# Substitutions in an antibody Fv against a bacterial RidA family protein

The target was a bacterial RidA family protein: MTHQRILTKSSKDGDIFPDIDYRTSKAVRAGNMVFVEGQTGLTMDGSGFVGEGDPAAQADNAMKNVKVILEAAGARMEDICKITTYVTDASYRDLVYPVLARHMPAVYPCSTGVVVSALGKPYADFEIDVFAVIPSERAAETNSPGS

The starting Fv, numbered sequentially along each chain, was: VH: DVQLQESGPSLVKPSQTLSLTCSVTGDLVSASIWSWIRKFPGNRLEYMGYVSYTGASLYNPSLKSRISITRDTSKNQYYLDLNSVTTEDTATYYCANGGPRYWGQGTLVTVSA VL: DIVLTQSPATLSVTPGNSVSLSCRASQSIGEKLHWYQQKSHESPRLLIKFTDILASGIPSRFSGSGSGTDFTLSINSVETEDFGMYFCQQSFQSPYTFGGGTKLEIK

Predicted structure:
């Protein structure tokens, strides 16, 4: 059995690394565990950025992306166990955490929050890592046979 | 094209609340961030704060106890309330969109007895 | 608070010549430095965001550079419409702050 690679992509399709084929996934599912790529204000298709200058809007977009990615992996928002948040200014926490709470009303994940000097793009002010674990009952229902 | 227009009193007495309205055309107040900036005599600019399209606000800490920035999406307007003003609050007040990209014309507010 | 120091306070130039305006931050602000133009009796307008990203509708004769604490706005071949005040602003840390401005005037 190999891990499930969810929504794979290549950096060669953009101008980020023109001489390097840097291949990633929006998520990887390993059994019951789901590892979600860090999410920002970047749209799912990479064509735009939501919330420039607005950390709360970036957090809202990031959580919408997380939902889509988790569902593509056979998980749900309530399966989130751990989040790590990154903001570029400490004052942004009061803006972003209420948004996260609206998206996770009864989830109660473990949370680490850090302040960093920069993220991958100069206009990115918020990023979130998400780890989820699908309960064994549902994980058996969503695994592919013959894996 | 986005256009912003400040409106409100040009004279406010000390200890009163300064209240300004920004009327927005060409964009939805519910779709962007909306800020207030003021320019003191002598060309010094101060970023006062914003309200985001989600309704969250960020305020300059020096004003935090006195400032409120709110919006009314049905009127496509947003507002500045600055409580307990003094003569040091005399400035030209601008409403602005984005980071900010588009600015209103500015309105001079004088705080005087 | 992060202090932005702009120099020179006034810069006199003949149209057609190129100029550079300086903004220095009191601490590193990464690339979170923005430039605005304010002409006489007009509202400010955004020229450059995040050090070197030209705002929509701004002529390519404007450019920005720098990082950390030292930033430059460059205008190649100054036109008569370019005279006015120029302000830098940081969005690295609340409170966001502005520089004191540089007046660009005809020589």
């Amino acid at each position: 059995m190999t891990h499930q690679r969810i929504l794979t992509k290549s950096s060669k399709d953009g101008d980020i690394f023109p001489d390097i084929d840097y291949r990633t996934s929006k998520a990887v599912r390993a059994g019951n565990m789901v590892f979600v790529e860090g999410q920002t204000g970047l749209t799912m298709d990479g064509s735009g950025f939501v919330g420039e200058g607005d950390p709360a809007a970036q957090a809202d977009n990031a959580m919408k992306n997380v939902k889509v990615i988790l569902e593509a992996a056979g998980a749900r928002m309530e399966d989130i166990c751990k989040i790590t948040t990154y903001v570029t200014d400490a004052s942004y926490r009061d803006l972003v955490y209420p948004v996260l709470a609206r998206h996770m009303p009864a989830v109660y994940p473990c949370s680490t929050g850090v302040v960093v000097s920069a993220l991958g793009k100069p206009y990115a002010d918020f990023e979130i890592d998400v780890f989820a674990v699908i309960p064994s009952e549902r994980a058996a229902e969503t695994n592919s046979p013959g894996s | 094209d986005v256009q912003l227009q400040e409106s409100g009193p040009s004279l406010v007495k000390p200890s009163q609340t300064l209240s300004l309205t920004c009327s927005v055309t060409g964009d939805l107040v519910s779709a962007s961030i909306w800020s207030w900036i003021r320019k003191f005599p002598g060309n010094r600019l101060e970023y006062m704060g914003y309200v985001s399209y989600t309704g969250a606000s960020l305020y300059n800490p020096s004003l935090k106890s006195r400032i409120s920035i709110t919006r009314d999406t049905s009127k496509n307007q947003y507002y500045l309330d600055l409580n307990s003003v003094t003569t040091e609050d005399t400035a030209t007040y601008y409403c602005a969109n984005g980071g900010p990209r588009y600015w209103g014309q500015g309105t001079l507010v004088t705080v005087s007895a | 608070d992060i202090v932005l120091t702009q120099s020179p306070a006034t810069l006199s130039v003949t149209p057609g010549n190129s100029v550079s305006l300086s903004c220095r931050a009191s601490q590193s602000i990464g690339e979170k430095l923005h430039w605005y133009q304010q002409k006489s009796h007009e509202s400010p307008r955004l020229l450059i965001k995040f050090t070197d990203i030209l705002a929509s509708g701004i002529p390519s004769r404007f450019s920005g550079s720098g990082s950390g604490t030292d930033f430059t706005l460059s205008i190649n071949s100054v036109e008569t419409e370019d005279f006015g005040m120029y302000f830098c602003q940081q969005s690295f840390q609340s409170p966001y702050t502005f520089g004191g401005g540089t007046k660009l005037e005809i020589k």

All structures were predicted, and every judgement of binding was computed from them rather than measured.

## Round 1: heavy-chain T54P

Heavy-chain T54, in CDR-H2, rested against target A56. Predicted binding of the T54P variant was on a par with the parent sequence. Proline made no persistent contact, and heavy-chain Y53 and light-chain F92 drew away from target A57 and S117, suggesting that these contacts contributed little. The substitution was not kept.

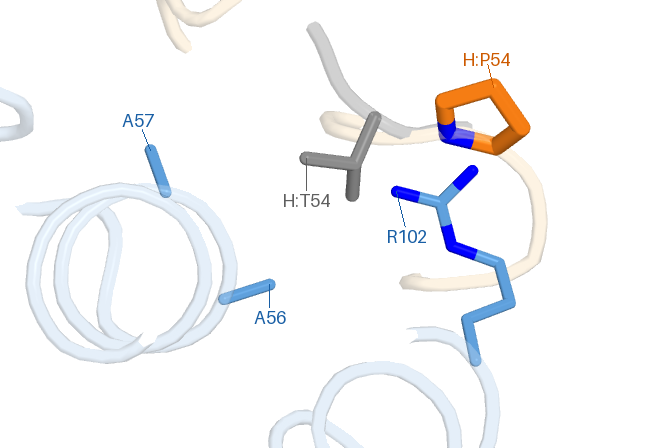
Heavy-chain T54P near target A56, A57 and R102, with the old side chain gray, the new one orange and target residues blue. These views use one predicted model apiece and draw its polar contacts as dashes; the text goes by what most predictions agree on, which may be fewer bonds.

## Round 2: heavy-chain Y50S

Heavy-chain Y50 only grazed target G53, D54, P55 and L95. The Y50S variant looked like a worse binder in the prediction and was dropped. It could not be placed reliably on the target, so the cause was uncertain; the ring may have supported neighbouring binder residues.

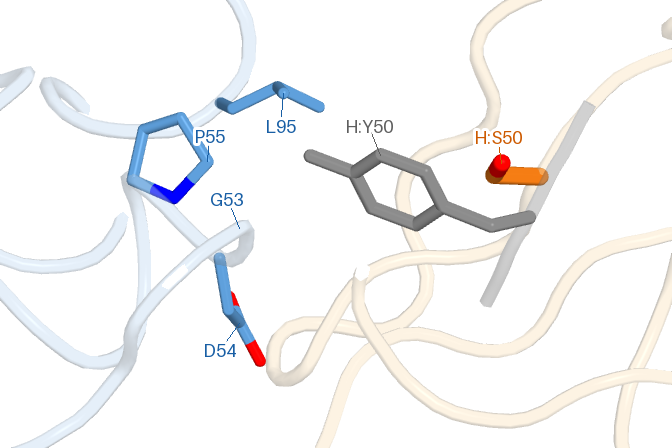
Heavy-chain Y50S beside target G53, D54, P55 and L95.

## Round 3: heavy-chain T54S+L58V and light-chain S94N

Heavy-chain T54 and L58 lay against target A56 and L95, while light-chain S94 made a backbone hydrogen bond to target D89. This variant was predicted to bind far more loosely and was discarded. Its pose was unreliable, and no single substitution could be blamed.

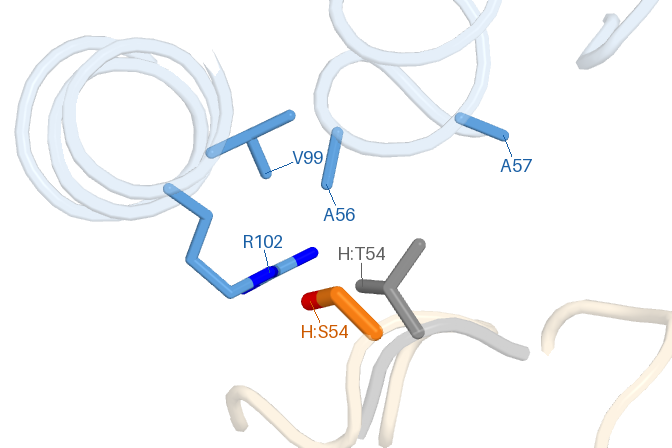
Heavy-chain T54S near target A56 and A57, with the variant laid onto the earlier pose.

## Round 4: heavy-chain Y50S+T54I and light-chain K32Q

Heavy-chain Y50 skimmed the target, heavy-chain T54 met target A56, and light-chain K32 formed a salt bridge with target D125. The computed result was a large loss, and the parent sequence stood. No dependable pose emerged. Y50S had already been unfavorable alone, and removing the lysine's charge may have compounded the damage.

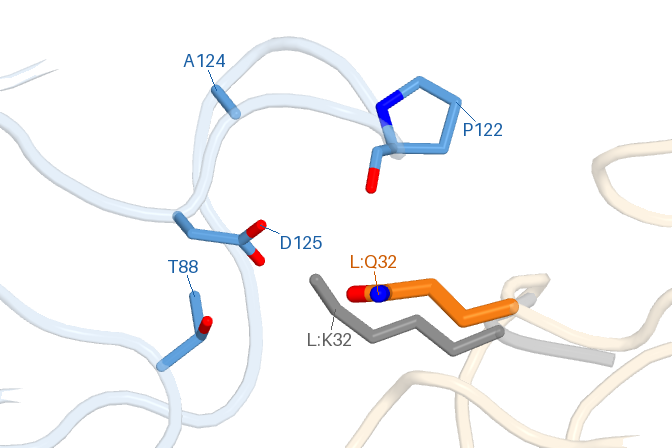
Light-chain K32Q near target P122 and D125, with the variant superimposed on the earlier pose.

## Round 5: light-chain F92K

Light-chain F92, in CDR-L3, leaned on target S117. The F92K variant looked like a better binder in the model and became the parent sequence. Lysine retained that contact and hydrogen-bonded to the backbone of target T88, while light-chain Q93 settled against target D89. A flexible chain ending in a hydrogen-bond donor probably suited these polar loops better than a phenyl ring.

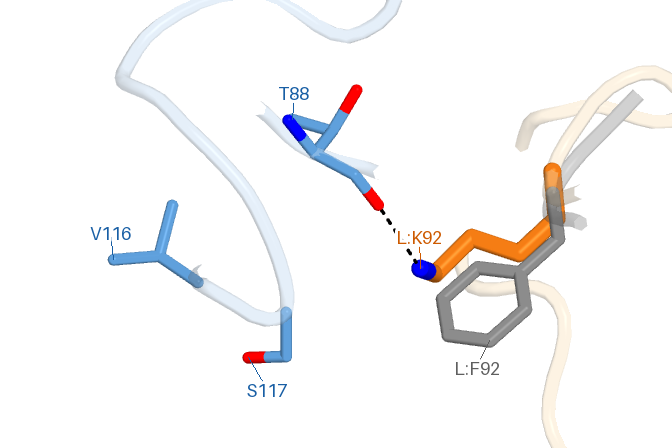
Light-chain F92K beside target T88, V116 and S117.

## Round 6: heavy-chain S52G+T54S and light-chain Q93E

Heavy-chain S52 hydrogen-bonded to target D54, heavy-chain T54 touched target A56 and A57, and light-chain Q93 adjoined target D89. Binding was predicted to be much looser, so the set was rejected. The smaller heavy-chain residues kept only faint contacts, and the glutamate brought negative charge close to target D89. Both the lost hydrogen bond and repulsion plausibly contributed.

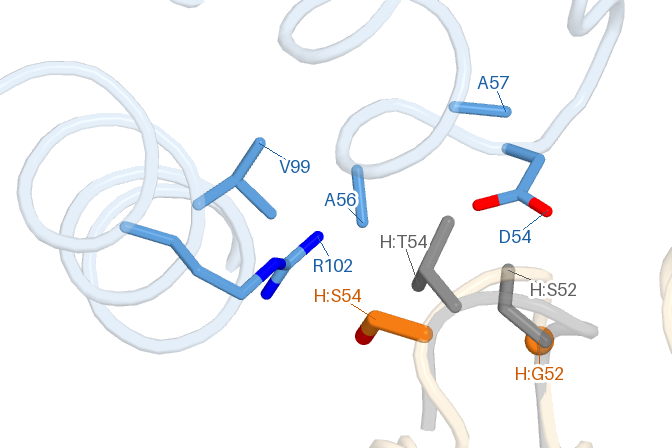
Heavy-chain S52G+T54S near target D54, A56 and A57.

## Round 7: light-chain Y96F

Light-chain Y96, in CDR-L3, hydrogen-bonded to target Y92. Modelled binding of the Y96F variant showed a large loss, and tyrosine was retained. Phenylalanine scarcely reached target Y92, while heavy-chain L58 and light-chain Q93 lost hold of target L95 and D89. Since only a hydroxyl had been removed, its hydrogen bond probably anchored the surrounding interface.

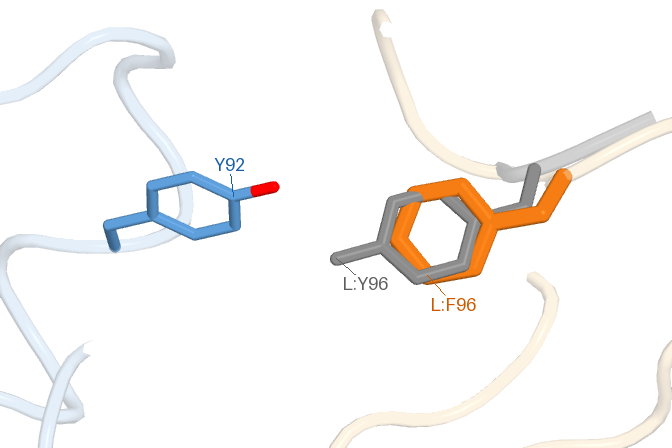
Light-chain Y96F opposite target Y92.

## Round 8: light-chain K32R+Q93R+S94Q

Light-chain K32 engaged target D125 and the backbone of P122, while light-chain Q93 and S94 met target D89. The variant looked like a worse binder computationally and was set aside. Arginine at 32 kept the lysine's interactions and added a bond to the target A124 backbone, and glutamine at 94 bonded to target Y92. However, arginine at 93 hardly met target D89, heavy-chain T54 left target A56 and A57, and light-chain K49 lost its packing with target E52. The longer side chains may have shifted the fit.

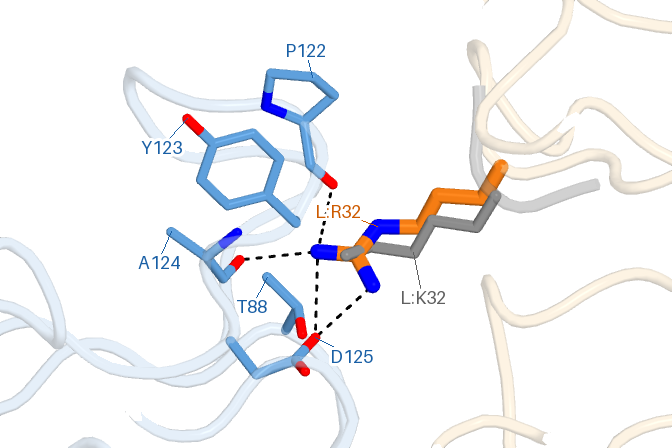
Light-chain K32R beside target P122, A124 and D125.

## Round 9: heavy-chain I33L+Y53S and light-chain Q93S

Heavy-chain I33, in CDR-H1, contacted target G53 and D54, heavy-chain Y53 lay on target A57, and light-chain Q93 touched target D89. This variant was predicted to bind more tightly and became the parent sequence. Leucine stayed against target D54, heavy-chain S53 hydrogen-bonded to that aspartate through backbone and side chain, and light-chain S93 bonded to target D89. Short hydroxyl side chains likely suited these carboxylates, although no substitution was tested alone.

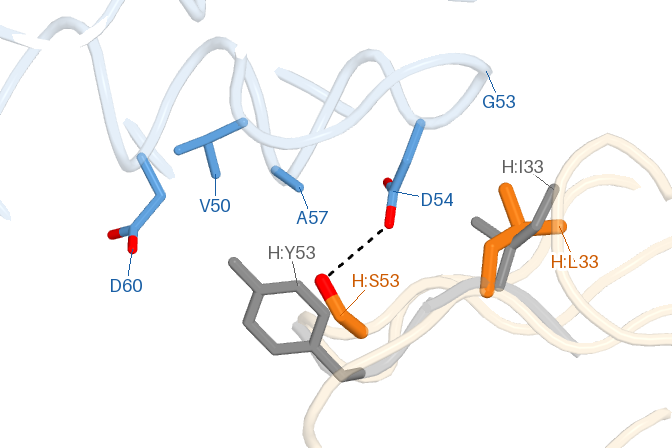
Heavy-chain I33L+Y53S near target G53, D54 and A57.

## Round 10: heavy-chain T54V+G98A+G99S

Heavy-chain T54 rested on target A56 and A57, whereas G98 and G99 in CDR-H3 had no lasting target contact. The computed result was approximate parity, and the parent sequence remained. Valine additionally reached target D60, alanine stayed clear of the target, and serine hydrogen-bonded to target E52. The added contacts brought no evident benefit.

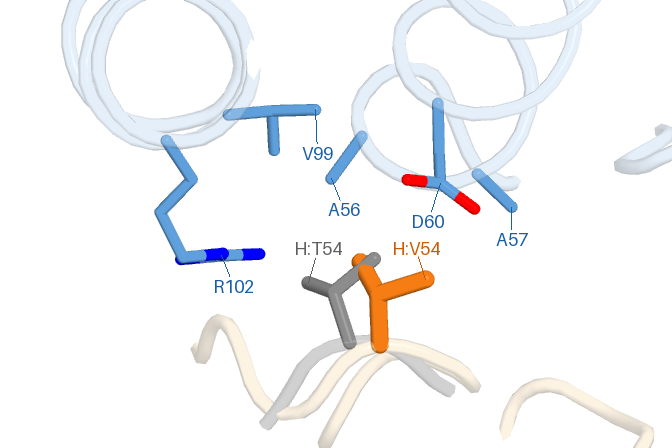
Heavy-chain T54V near target A56, A57 and D60.

## Round 11: light-chain K92Y

Light-chain K92 bonded to the target T88 backbone and touched target S117. The K92Y variant looked like a worse binder in the prediction and was not adopted. Tyrosine merely brushed target T88, D89 and S117, and light-chain K32 exchanged its bond to target P122 for one to T88. The rigid ring apparently could not reproduce the lysine's backbone bond.

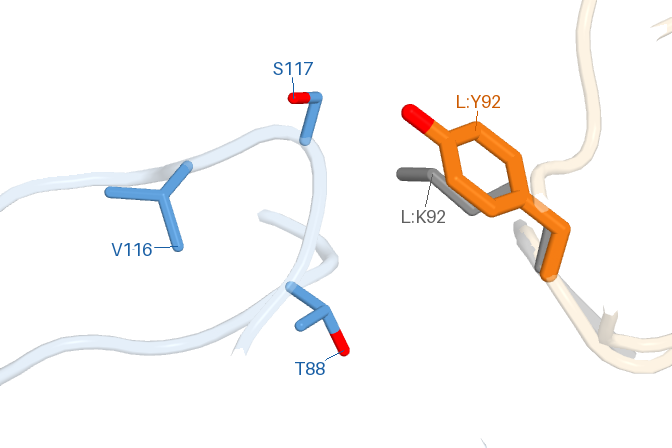
Light-chain K92Y beside target T88, V116 and S117.

## Round 12: heavy-chain S53N and light-chain F50D+S93N

Heavy-chain S53 and light-chain S93 bonded to target D54 and D89, while light-chain F50, in CDR-L2, covered target E52, P122 and Y123. Predicted binding was far looser, and the set was dropped. Aspartate replaced the ring's packing with a like charge near target E52, probably the main liability. Both asparagines still made hydrogen bonds, but the side-chain bond to target D54 vanished, and light-chain K92 switched from the target T88 backbone to that of S117.

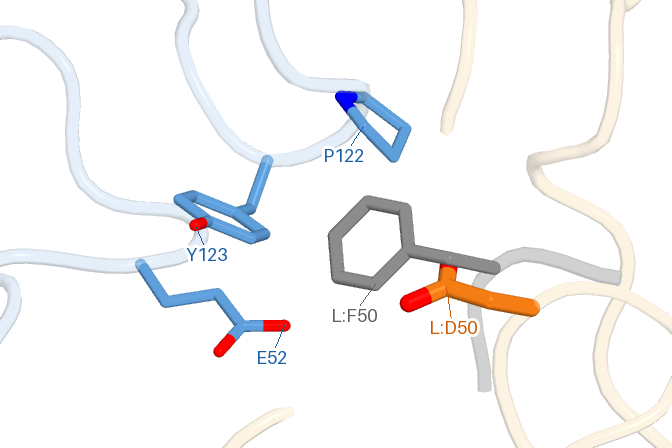
Light-chain F50D facing target E52, P122 and Y123.

## Round 13: heavy-chain A31E

Heavy-chain A31, in CDR-H1, made no consistent target contact. Modelled binding of A31E was essentially unchanged, and alanine stayed. Glutamate also remained clear of the target, which presumably made its charge harmless.

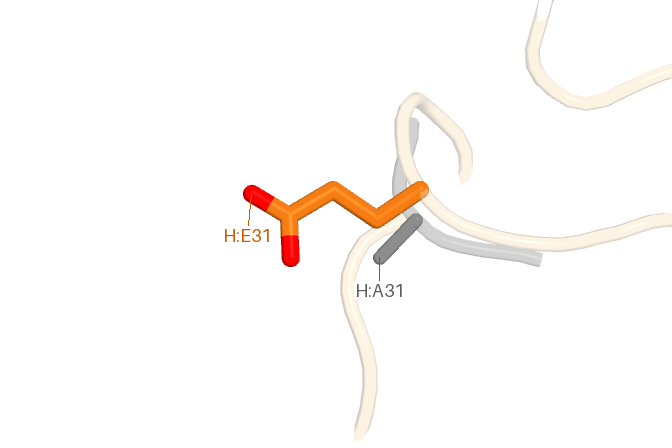
Heavy-chain A31E, with no target residue near enough to be drawn.

## Round 14: heavy-chain T54V

Heavy-chain T54 sat against target A56 and A57. The T54V variant looked like neither a better nor a worse binder in the model and was not carried forward. The similarly shaped valine preserved those contacts and reached target D60, suggesting that the threonine hydroxyl was dispensable.

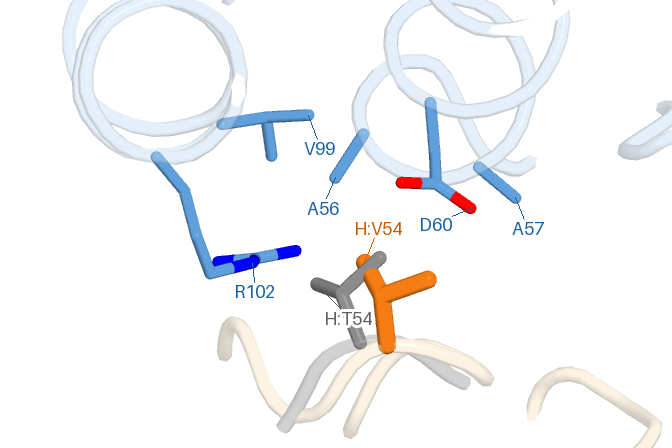
Heavy-chain T54V against target A56, A57 and D60.

## Round 15: light-chain K32N+S93K+Y96V

Light-chain K32 paired with target D125 and the P122 backbone, while light-chain S93 and Y96 bonded to target D89 and Y92. The variant was expected to bind much more loosely and was rejected. Asparagine held target P122 without the salt bridge, lysine only skirted target D89, and valine lost the target. Heavy-chain S52 and light-chain K92 also lost their bonds to target D54 and T88. Given round 7, removing light-chain Y96 could explain much of the decline.

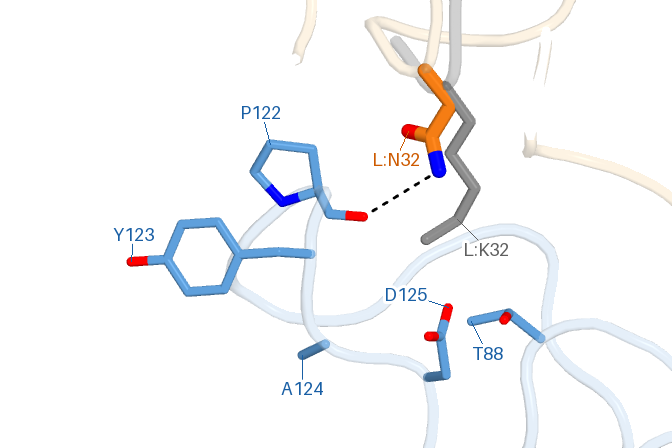
Light-chain K32N near target P122 and D125.

## Round 16: light-chain K92H

Light-chain K92 spanned target S117 and the T88 backbone. The computed result for K92H was a loss, so lysine remained. Histidine bonded to the target S117 backbone instead, and light-chain K32 gained a bond to the target A124 backbone. Neither seemed to compensate for the lysine's reach or charge.

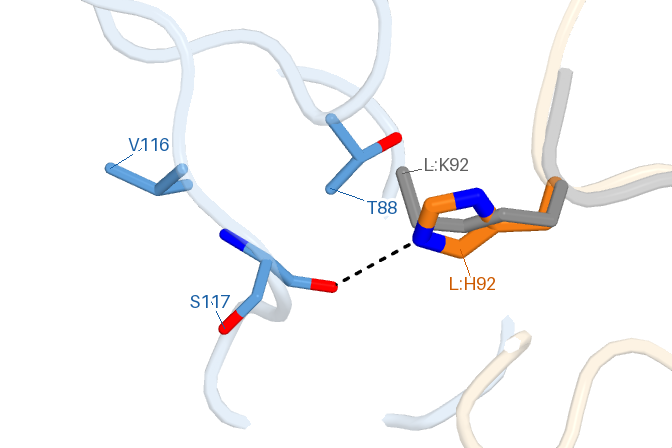
Light-chain K92H beside target T88, V116 and S117.

## Round 17: heavy-chain L33Y+S53R and light-chain K92L

Heavy-chain L33 and S53 engaged target D54, and light-chain K92 held target T88 and S117. The variant looked like a worse binder in the prediction and was discarded. Tyrosine touched target G53 and D54, arginine lay on target A57 with only a backbone bond to D54, and leucine made glancing contacts. Losing the side-chain bonds to target D54 and T88 probably mattered, though their effects were not separated.

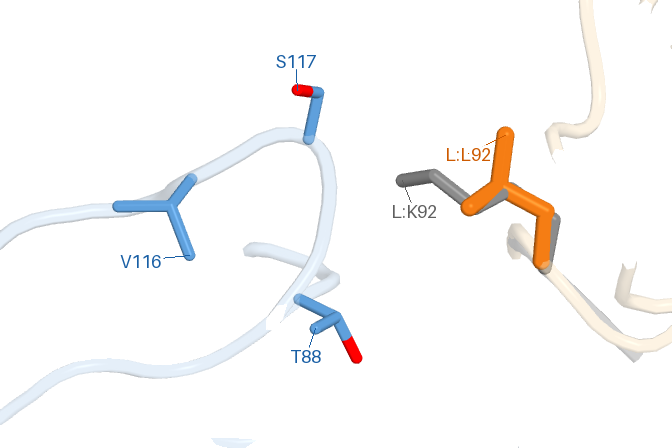
Light-chain K92L near target T88, V116 and S117.

## The final design

The best design, from round 9, carried heavy-chain I33L+Y53S and light-chain F92K+Q93S. It had a confidently modelled interface and was predicted to bind far better than the starting Fv.

Its sequence was: VH: DVQLQESGPSLVKPSQTLSLTCSVTGDLVSASLWSWIRKFPGNRLEYMGYVSSTGASLYNPSLKSRISITRDTSKNQYYLDLNSVTTEDTATYYCANGGPRYWGQGTLVTVSA VL: DIVLTQSPATLSVTPGNSVSLSCRASQSIGEKLHWYQQKSHESPRLLIKFTDILASGIPSRFSGSGSGTDFTLSINSVETEDFGMYFCQQSKSSPYTFGGGTKLEIK

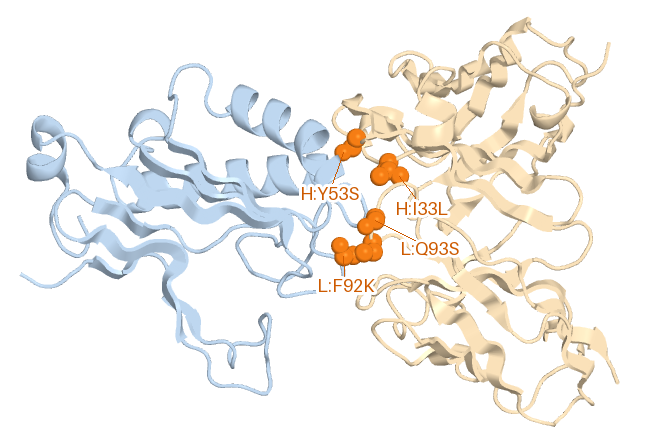
The final complex, with the target pale blue, the binder pale orange and side chains that differ from the start shown as orange spheres.

## What the predictions favored

The clearest preferences were tyrosine at light-chain 96, bonding to target Y92, and lysine at light-chain 92, reaching the target T88 backbone. Heavy-chain Y50 was also preferred over serine despite its faint contacts.

With support only from combined substitutions or modelled contacts, the predictions favored serines at heavy-chain 52 and 53 for target D54 and at light-chain 93 for target D89, and lysines at light-chain 32 and 49 for target D125 and E52. Nonpolar packing came from light-chain F50 against target E52, P122 and Y123, and from heavy-chain L33 and L58 against target D54 and L95. Heavy-chain 31 and 54 tolerated the single substitutions tried.

The predictions disfavored removing the light-chain Y96 hydroxyl, placing rings at light-chain 92, and combinations that set acidic side chains beside target E52 or D89. Additional contacts alone did not ensure better predicted binding.